# Mutating an antibody Fv against a death-on-curing family toxin

The target was a type II toxin-antitoxin system death-on-curing family toxin from Bacteroidota, possibly a single domain of it.

Target sequence: MEYLTKKDIILINQMTIKQHGGNFVPPFNFLNESTVDYLIEAVGGELFGTPVYPKISDKAGLYMFNIISGHAFQDGNKRTGLEVVLLFLKLNDSILK

Starting Fv, numbered sequentially along each chain: VH: EVQLVESGGGLVQPGGSLRLSCAASGFTISSYLIHWVRQAPGKGLEWVGAIILDFDSTNYADSVKGRFTISADTSKNTAYLQMNSLRAEDTAVYYCARVRGAYSFDAMAYWGQGTLVTVSS VL: DIQMTQSPSSLSASVGDRVTITCRASQVINNDLAWYQQKPGKAPKLLIYAADKLQSGVPSRFSGSGSGTDFTLTISSLQPEDFATYYCQQYYSIPVTFGQGTKVEIK

Predicted starting complex, target first:
């Protein structure tokens, strides 16, 4: 299972603001940085050797929920959340048909 | 499992050319930042350059800029290092490496075994 | 370019010793610092990323610390298989750069 890093998520938000416009507050455009920190630790997390989020769809949901509903950034959360999930699915070759 | 395998190393004369290959398995090479790193015999590690094919983005060390070109072929899941105008100081083992993440510069978590290039008269 | 300076260049230690290797960056690199182990004839192996995070599959006797410009790799109890050369590497800016290496020899 291939995961995105915090730096990947930051870069994706920066790119979507450049392409589509929106507010950007330096250095990384965070509104709620802690929700991204939680996301990065949780998405691959295990309890007693068992994955907390075993399905790829559950992991994708965690990415989207924490970025969008968690208001991770000042702006571009919807586009960032979508692009993060699309990249995550592409890296794992698990695009649902 | 993630694997990288370099090939194409050998003996070449100064001024010559050589193309190295980095065959990837267990992941799609176009979606990841791929580094080339070299190590002269008995010396430390030196970054050569990097590519991320999804963005058509390449970066090179000053010591090789203008002489080396990094490319990739998604149909073969392979990155390439084209080395032209070779010099004795280019003699090294050449590694390809993939980062922990996808697009961002990060620690190099996966390395190939390396391929030796010897530039000698 | 950011220069990475390791100390010492080499050291000799006994099995069970606590070993520390330092790495200094010529400018602030935050925590964008990795440590690699390389054995003769082999590719480097990632030990530590983000200055203090242990790579999957790396023994817990390895740890990293530091931020900004000064970083340390620690081996809490040296084992015979830890005979190797260790490199630090910054990935804060291009070109990414490596320290000159520290050779660890087991007595």
């Amino acid at each position: 299972m291939e995961y995105l890093t915090k730096k990947d998520i930051i870069l994706i938000n920066q790119m979507t603001i450049k392409q589509h416009g929106g507010n950007f507050v330096p250095p990384f455009n965070f509104l709620n940085e802690s929700t991204v920190d939680y996301l990065i630790e949780a998405v691959g997390g295990e309890l007693f050797g068992t994955p907390v989020y075993p399905k790829i769809s559950d992991k994708a949901g965690l990415y989207m929920f924490n970025i969008i509903s968690g208001h991770a950034f000042q702006d571009g959360n919807k586009r960032t959340g979508l692009e993060v999930v699309l990249l995550f699915l592409k890296l794992n070759d698990s695009i649902l048909k | 499992e993630v694997q990288l395998v370099e090939s194409g190393g050998g003996l070449v004369q100064p001024g010559g050319s050589l193309r190295l290959s980095c065959a990837a398995s267990g992941f799609t090479i176009s979606s990841y930042l791929i580094h080339w790193v070299r190590q002269a015999p008995g010396k430390g590690l030196e970054w050569v350059g990097a590519i991320i094919l999804d963005f058509d983005s390449t970066n090179y060390a000053d010591s090789v800029k203008g002489r080396f070109t990094i490319s990739a072929d998604t149909s073969k899941n392979t990155a390439y290092l084209q080395m032209n105008s070779l010099r004795a100081e280019d003699t090294a083992v050449y590694y390809c490496a993939r980062v922990r993440g996808a697009y961002s510069f990060d620690a190099m978590a996966y390395w190939g075994q390396g391929t030796l290039v010897t530039v000698s008269s | 370019d950011i220069q990475m300076t390791q100390s010492p260049s080499s050291l000799s230690a006994s099995v069970g010793d606590r070993v520390t290797i330092t790495c200094r960056a010529s400018q602030v690199i935050n925590n964008d610092l990795a440590w690699y182990q390389q054995k003769p004839g082999k590719a480097p192996k990632l030990l530590i990323y983000a200055a203090d995070k242990l790579q999957s599959g790396v023994p817990s006797r390895f740890s990293g610390s530091g931020s900004g410009t000064d970083f340390t790799l620690t081996i809490s109890s040296l084992q015979p298989e830890d005979f190797a050369t260790y490199y630090c590497q910054q990935y804060y800016s291009i070109p990414v750069t490596f320290g000159q290496g520290t050779k660890v020899e087991i007595k």

Nothing was measured in a lab: every structure and outcome here came from computational prediction.

## 1. Heavy-chain D54E, R100Y and G101S

Together, D54E, R100Y and G101S reduced predicted binding, so the starting design remained the baseline. Heavy-chain Asp54 in CDR-H2 had formed a salt bridge with target Lys90, while Arg100 and Gly101 in CDR-H3 only grazed the toxin. Glutamate kept the charge but may have misplaced it. The mutant could not be positioned reliably, leaving the cause open.

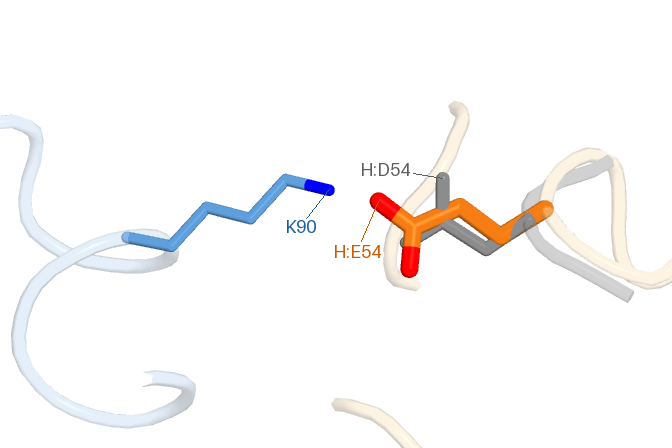
Heavy-chain D54E near target Lys90, overlaid on the baseline pose, with the old side chain gray, the new one orange and target residues blue. Dashes in these pictures mark polar contacts in a single prediction; the discussion ignores those that don't recur across predictions.

## 2. Heavy-chain Y103H

With Y103H, the modelled interface deteriorated, and the mutation was dropped. Heavy-chain Tyr103 had rested against target Leu87 and hydrogen-bonded to Asp8 through its backbone. The mutant's pose was uncertain, but a smaller, more polar ring plausibly suited the leucine less well.

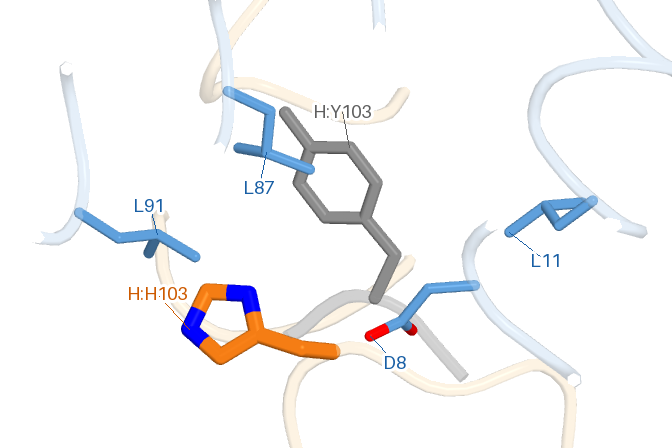
Heavy-chain Y103H beside target Asp8, Leu11, Leu87 and Leu91.

## 3. Heavy-chain Y32R, D54Q and F105S

Combining Y32R, D54Q and F105S greatly improved predicted binding, and this became the baseline. In CDR-H1, Arg32 preserved the tyrosine's packing against target Leu91 and added a salt bridge to Glu2, which heavy-chain Arg98 relinquished. Gln54 traded the salt bridge with target Lys90 for hydrogen bonds to both Lys90 and Glu83. A neutral amide can donate and accept, so it probably suited these opposite charges better than aspartate.

Ser105 made no lasting contact, whereas the phenylalanine's backbone had bonded to target Lys7. Elsewhere on the heavy chain, Ser30 took over Ser31's hydrogen bond to target Lys90, Phe55 gained packing against Ile12, and Ala102 lost its backbone bond to Asp8. This mutant alone could not apportion the credit.

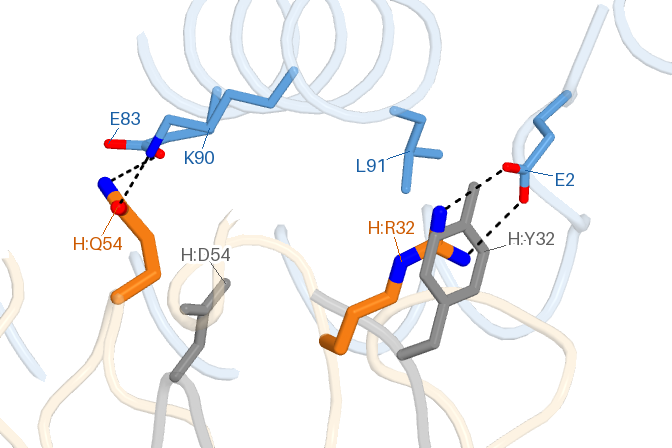
Heavy-chain Y32R and D54Q with target Glu2, Glu83, Lys90 and Leu91.

## 4. Heavy-chain S31Y, F55H and R100H

The mutant carrying S31Y, F55H and R100H showed sharply reduced predicted binding and was discarded. Heavy-chain Phe55 had lain against target Ile12, Met15, Gln19 and Glu83, Ser31 against Lys90, and Arg100 at the fringe of Glu2. No dependable pose emerged. Histidine may have been too polar for the isoleucine and methionine, or tyrosine too bulky beside the lysine.

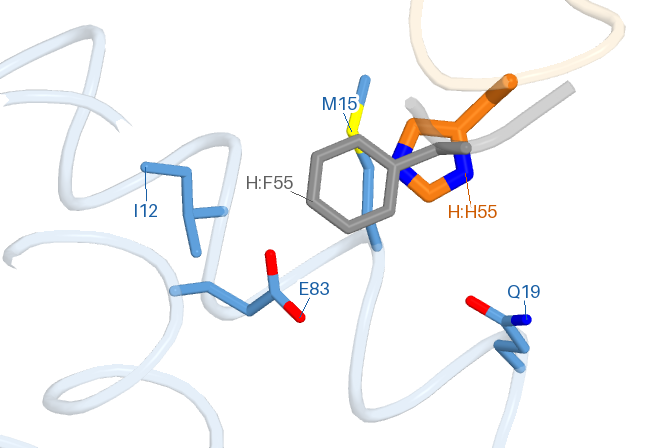
Heavy-chain F55H among target Ile12, Met15, Gln19 and Glu83.

## 5. Heavy-chain F55W, A102R and Y103F

After F55W, A102R and Y103F, the modelled interface deteriorated badly, and none was kept. Heavy-chain Ala102 had nestled against target Leu87 and Leu91, and Tyr103 against Leu11, Ile12 and Leu87. A long, charged arginine seemed ill-suited to those leucines. Without a trustworthy pose, though, the larger ring at 55 and the missing hydroxyl at 103 also remained suspects.

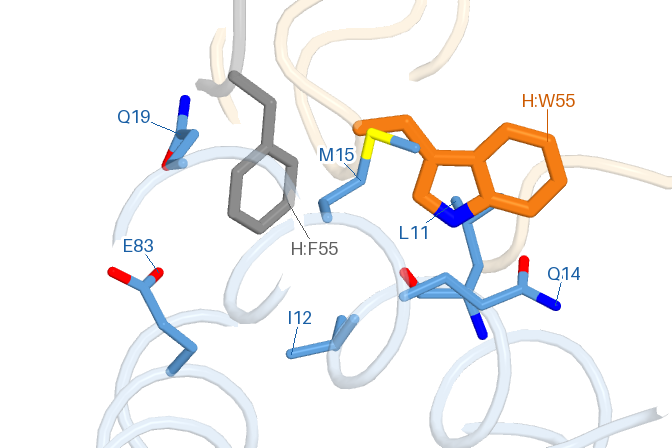
Heavy-chain F55W overlaid on the baseline pose, near target Leu11, Ile12, Met15, Gln19 and Glu83.

## 6. Heavy-chain I52M and F55K

Pairing I52M with F55K reduced predicted binding steeply, leaving the baseline in place. Heavy-chain Ile52 had only brushed target Leu11, while Phe55 covered Ile12 and Met15. The model could not settle on a pose. Lysine might have paired with target Glu83, but losing the aromatic face probably outweighed any such attraction.

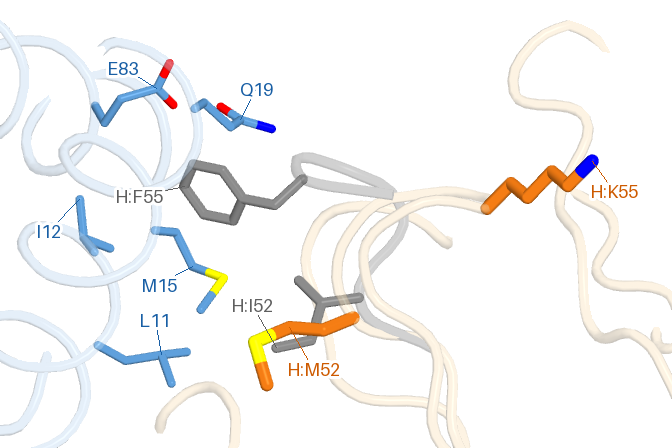
Heavy-chain F55K and I52M overlaid on the baseline pose, with target Leu11, Ile12, Met15, Gln19 and Glu83.

## 7. Heavy-chain S31A

S31A improved the modelled interface and joined the baseline. Both serine and alanine packed against target Lys90, and heavy-chain Ile52 now made firmer contact with target Leu11. The serine had already lost its hydrogen bond to Lys90 in mutant 3, so a plain methyl group may have better matched the lysine's hydrocarbon stem.

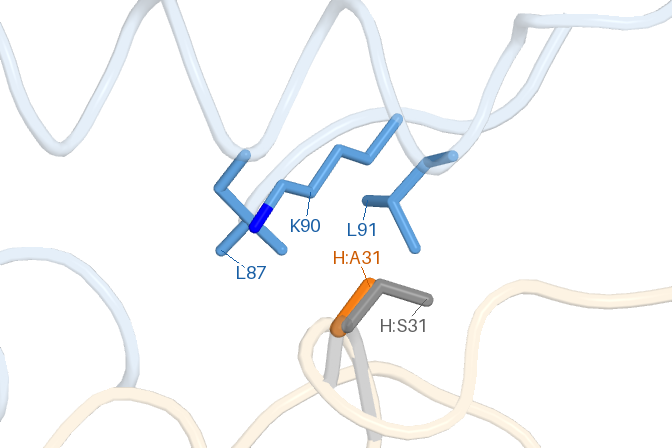
Heavy-chain S31A next to target Leu87, Lys90 and Leu91.

## 8. Heavy-chain R32Y and A102T

Predicted binding was heavily reduced by R32Y with A102T, and both were set aside. The reversion removed the charge that had paired with target Glu2. Threonine introduced a branched, polar side chain where alanine had met target Leu87 and Leu91. Either could have contributed, and the pose was too uncertain to tell.

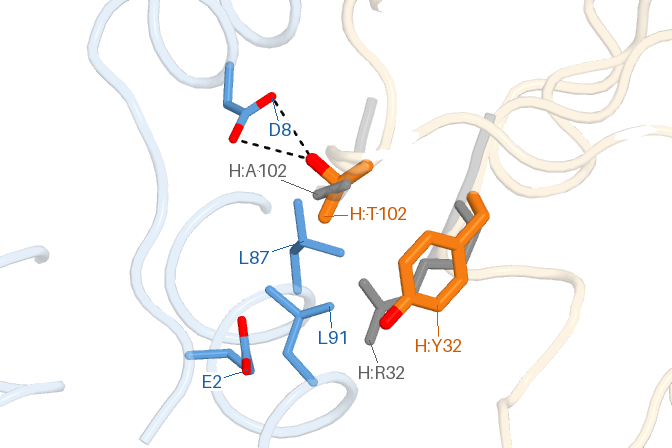
Heavy-chain A102T and R32Y with target Glu2, Asp8, Leu87 and Leu91.

## 9. Heavy-chain A102P

A102P left predicted binding essentially unchanged, so alanine stayed. Proline retained the contacts with target Leu87 and Leu91 and also touched Asp8. The site apparently accepted another compact, nonpolar residue, although the extra contact brought no clear benefit.

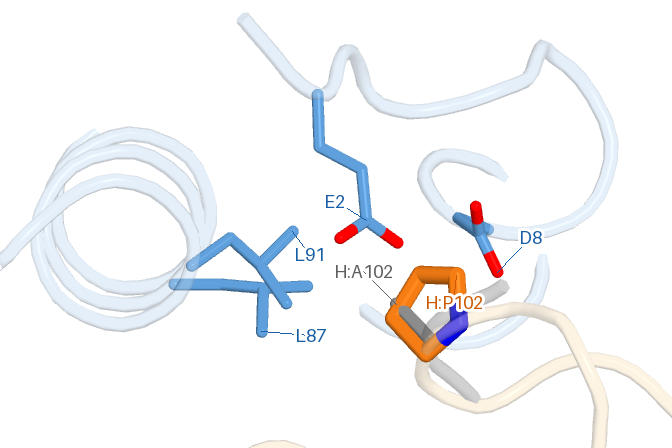
Heavy-chain A102P near target Glu2, Asp8, Leu87 and Leu91.

## 10. Heavy-chain T28V, Q54L and S57Y

T28V, Q54L and S57Y made the modelled interface deteriorate severely and were not carried forward. Heavy-chain Thr28 had skimmed target Lys90 and Asp93, and Ser57 had skimmed Met15. Leucine could not reproduce Gln54's hydrogen bonds to target Glu83 and Lys90, making it the likeliest cause, though it was not isolated and no credible pose was found.

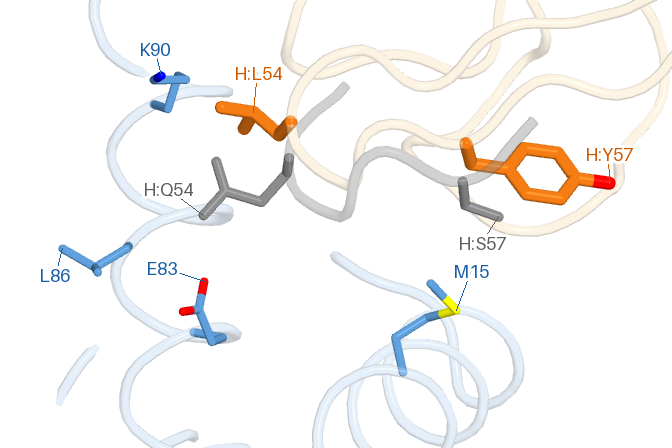
Heavy-chain Q54L and S57Y with target Met15, Glu83, Leu86 and Lys90.

## 11. Heavy-chain R32Y

On its own, R32Y reduced predicted binding, and arginine was retained. Tyrosine still packed against target Leu91, but the salt bridge to Glu2 disappeared, suggesting that the charge mattered. The loss was smaller than in mutant 8, implying that A102T had done additional harm there.

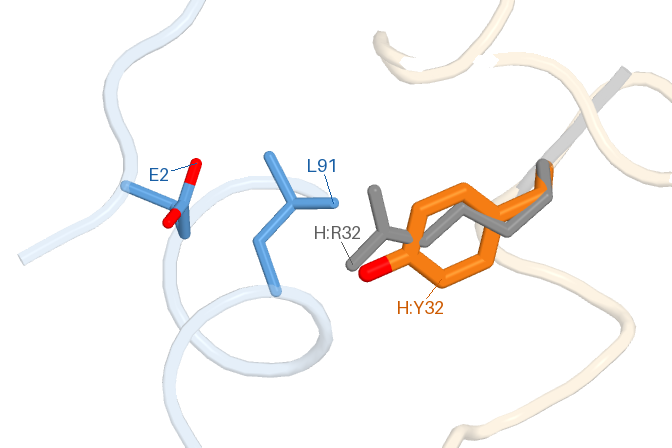
Heavy-chain R32Y beside target Glu2 and Leu91.

## 12. Heavy-chain S30G, F55Y and A102D

With S30G, F55Y and A102D, predicted binding was drastically reduced, and the baseline stood. Glycine removed the hydroxyl at the position that had bonded to target Lys90. Tyrosine added one to the ring lying against Ile12, Met15 and Glu83, and aspartate put a charge where Leu87 and Leu91 had met a methyl group. Each was a plausible liability, but the complex was not modelled convincingly enough to separate them.

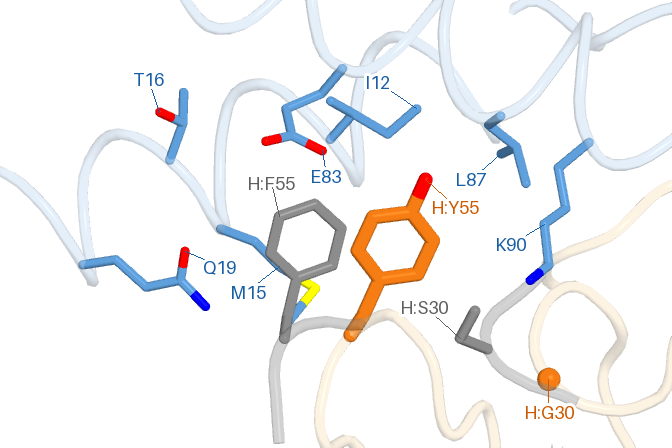
Heavy-chain F55Y and S30G with target Ile12, Met15, Gln19, Glu83 and Lys90.

## 13. Heavy-chain T28G and F55W

The modelled interface deteriorated markedly with T28G and F55W, so neither was adopted. Heavy-chain Thr28 had made only marginal contact, which pointed toward tryptophan fitting poorly into Phe55's place by target Ile12 and Met15. The pose was unreliable, however, and glycine could also have loosened CDR-H1.

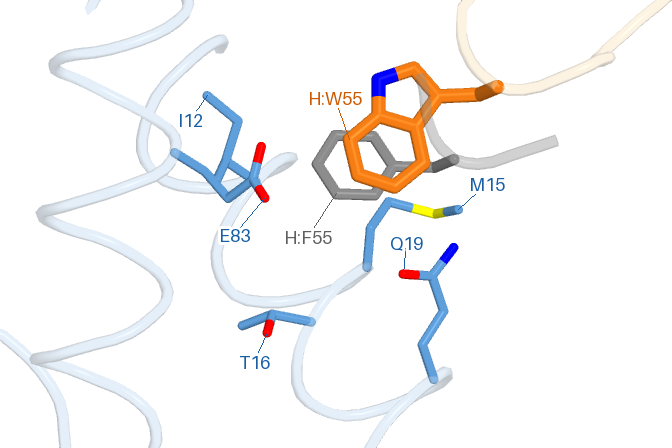
Heavy-chain F55W near target Ile12, Met15, Thr16, Gln19 and Glu83.

## 14. Heavy-chain S104N and S105L

Predicted binding improved with S104N and S105L, and both entered the baseline. Heavy-chain Ser104 had hydrogen-bonded to target Thr5 and Asp8 and packed against Lys7. Asparagine gave up Thr5 and a backbone bond to Asp8, but still bonded to Asp8 and packed against Lys7. It also reached the Lys7 backbone and Leu11.

Heavy-chain Ile52 lost its packing against target Leu11, while Phe55 and Tyr103 lost backbone bonds to Gln19 and Asp8, respectively. The longer amide at 104 may have outweighed these losses. Leu105, like serine, had no persistent target contact, but could have helped by shaping the loop.

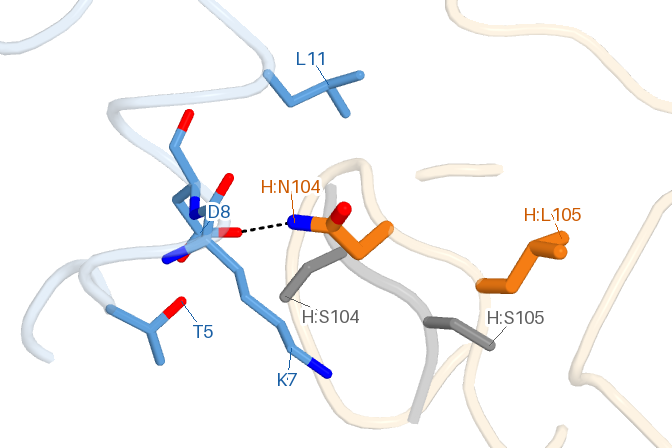
Heavy-chain S104N and S105L with target Thr5, Lys7, Asp8 and Leu11.

## 15. Heavy-chain S57N

S57N made no appreciable difference to predicted binding and was not kept. Asparagine packed against target Met15, which serine had only grazed, but this peripheral contact evidently added little.

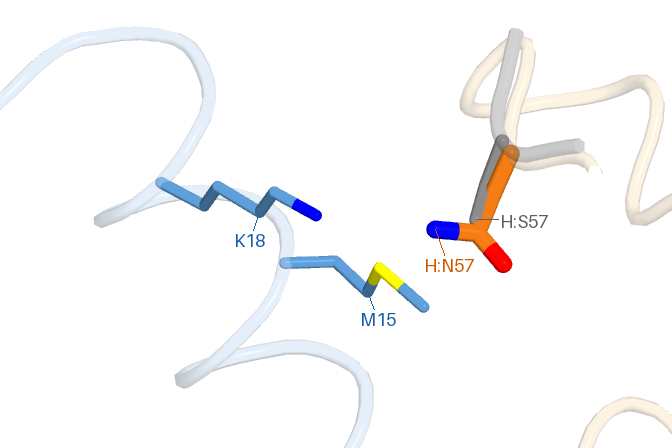
Heavy-chain S57N near target Met15 and Lys18.

## The best design and what the target wanted

Mutant 14 was the best overall, with a confidently modelled interface and greatly improved predicted binding over the start. It carried heavy-chain S31A, Y32R, D54Q, S104N and F105L.

Final sequence: VH: EVQLVESGGGLVQPGGSLRLSCAASGFTISARLIHWVRQAPGKGLEWVGAIILQFDSTNYADSVKGRFTISADTSKNTAYLQMNSLRAEDTAVYYCARVRGAYNLDAMAYWGQGTLVTVSS VL: DIQMTQSPSSLSASVGDRVTITCRASQVINNDLAWYQQKPGKAPKLLIYAADKLQSGVPSRFSGSGSGTDFTLTISSLQPEDFATYYCQQYYSIPVTFGQGTKVEIK

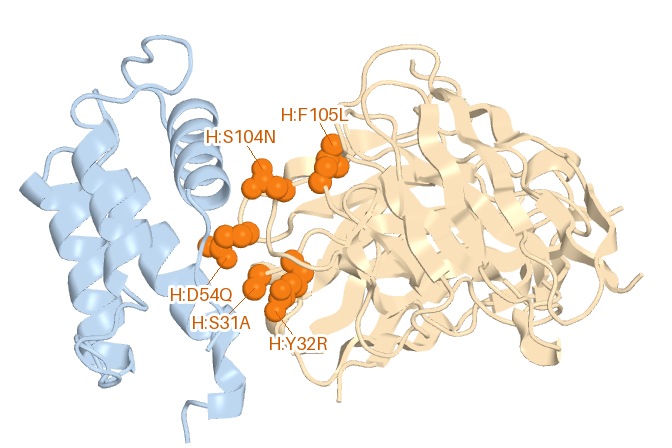
The final complex, with the target pale blue, the binder pale orange and side chains that differ from the start as orange spheres.

The predictions favored heavy-chain loops that laid nonpolar groups on the toxin's helices and matched the surrounding charges. Around target Lys90, that meant a hydrogen-bonding Ser30, a small nonpolar Ala31 and an amide, Gln54, that also reached Glu83. Heavy-chain Arg32 paired with target Glu2 while covering Leu91, and Asn104 engaged target Lys7, Asp8 and Leu11.

For the hydrophobic surface, the predictions favored heavy-chain Phe55 against target Met15, alanine or proline at 102 against Leu87 and Leu91, and Tyr103 against Ile12 and Leu87. Single mutations argued against tyrosine at 32 and histidine at 103. Replacing Phe55, putting leucine at 54, or making 102 polar or charged also looked worth avoiding, although those changes were only ever tested alongside others.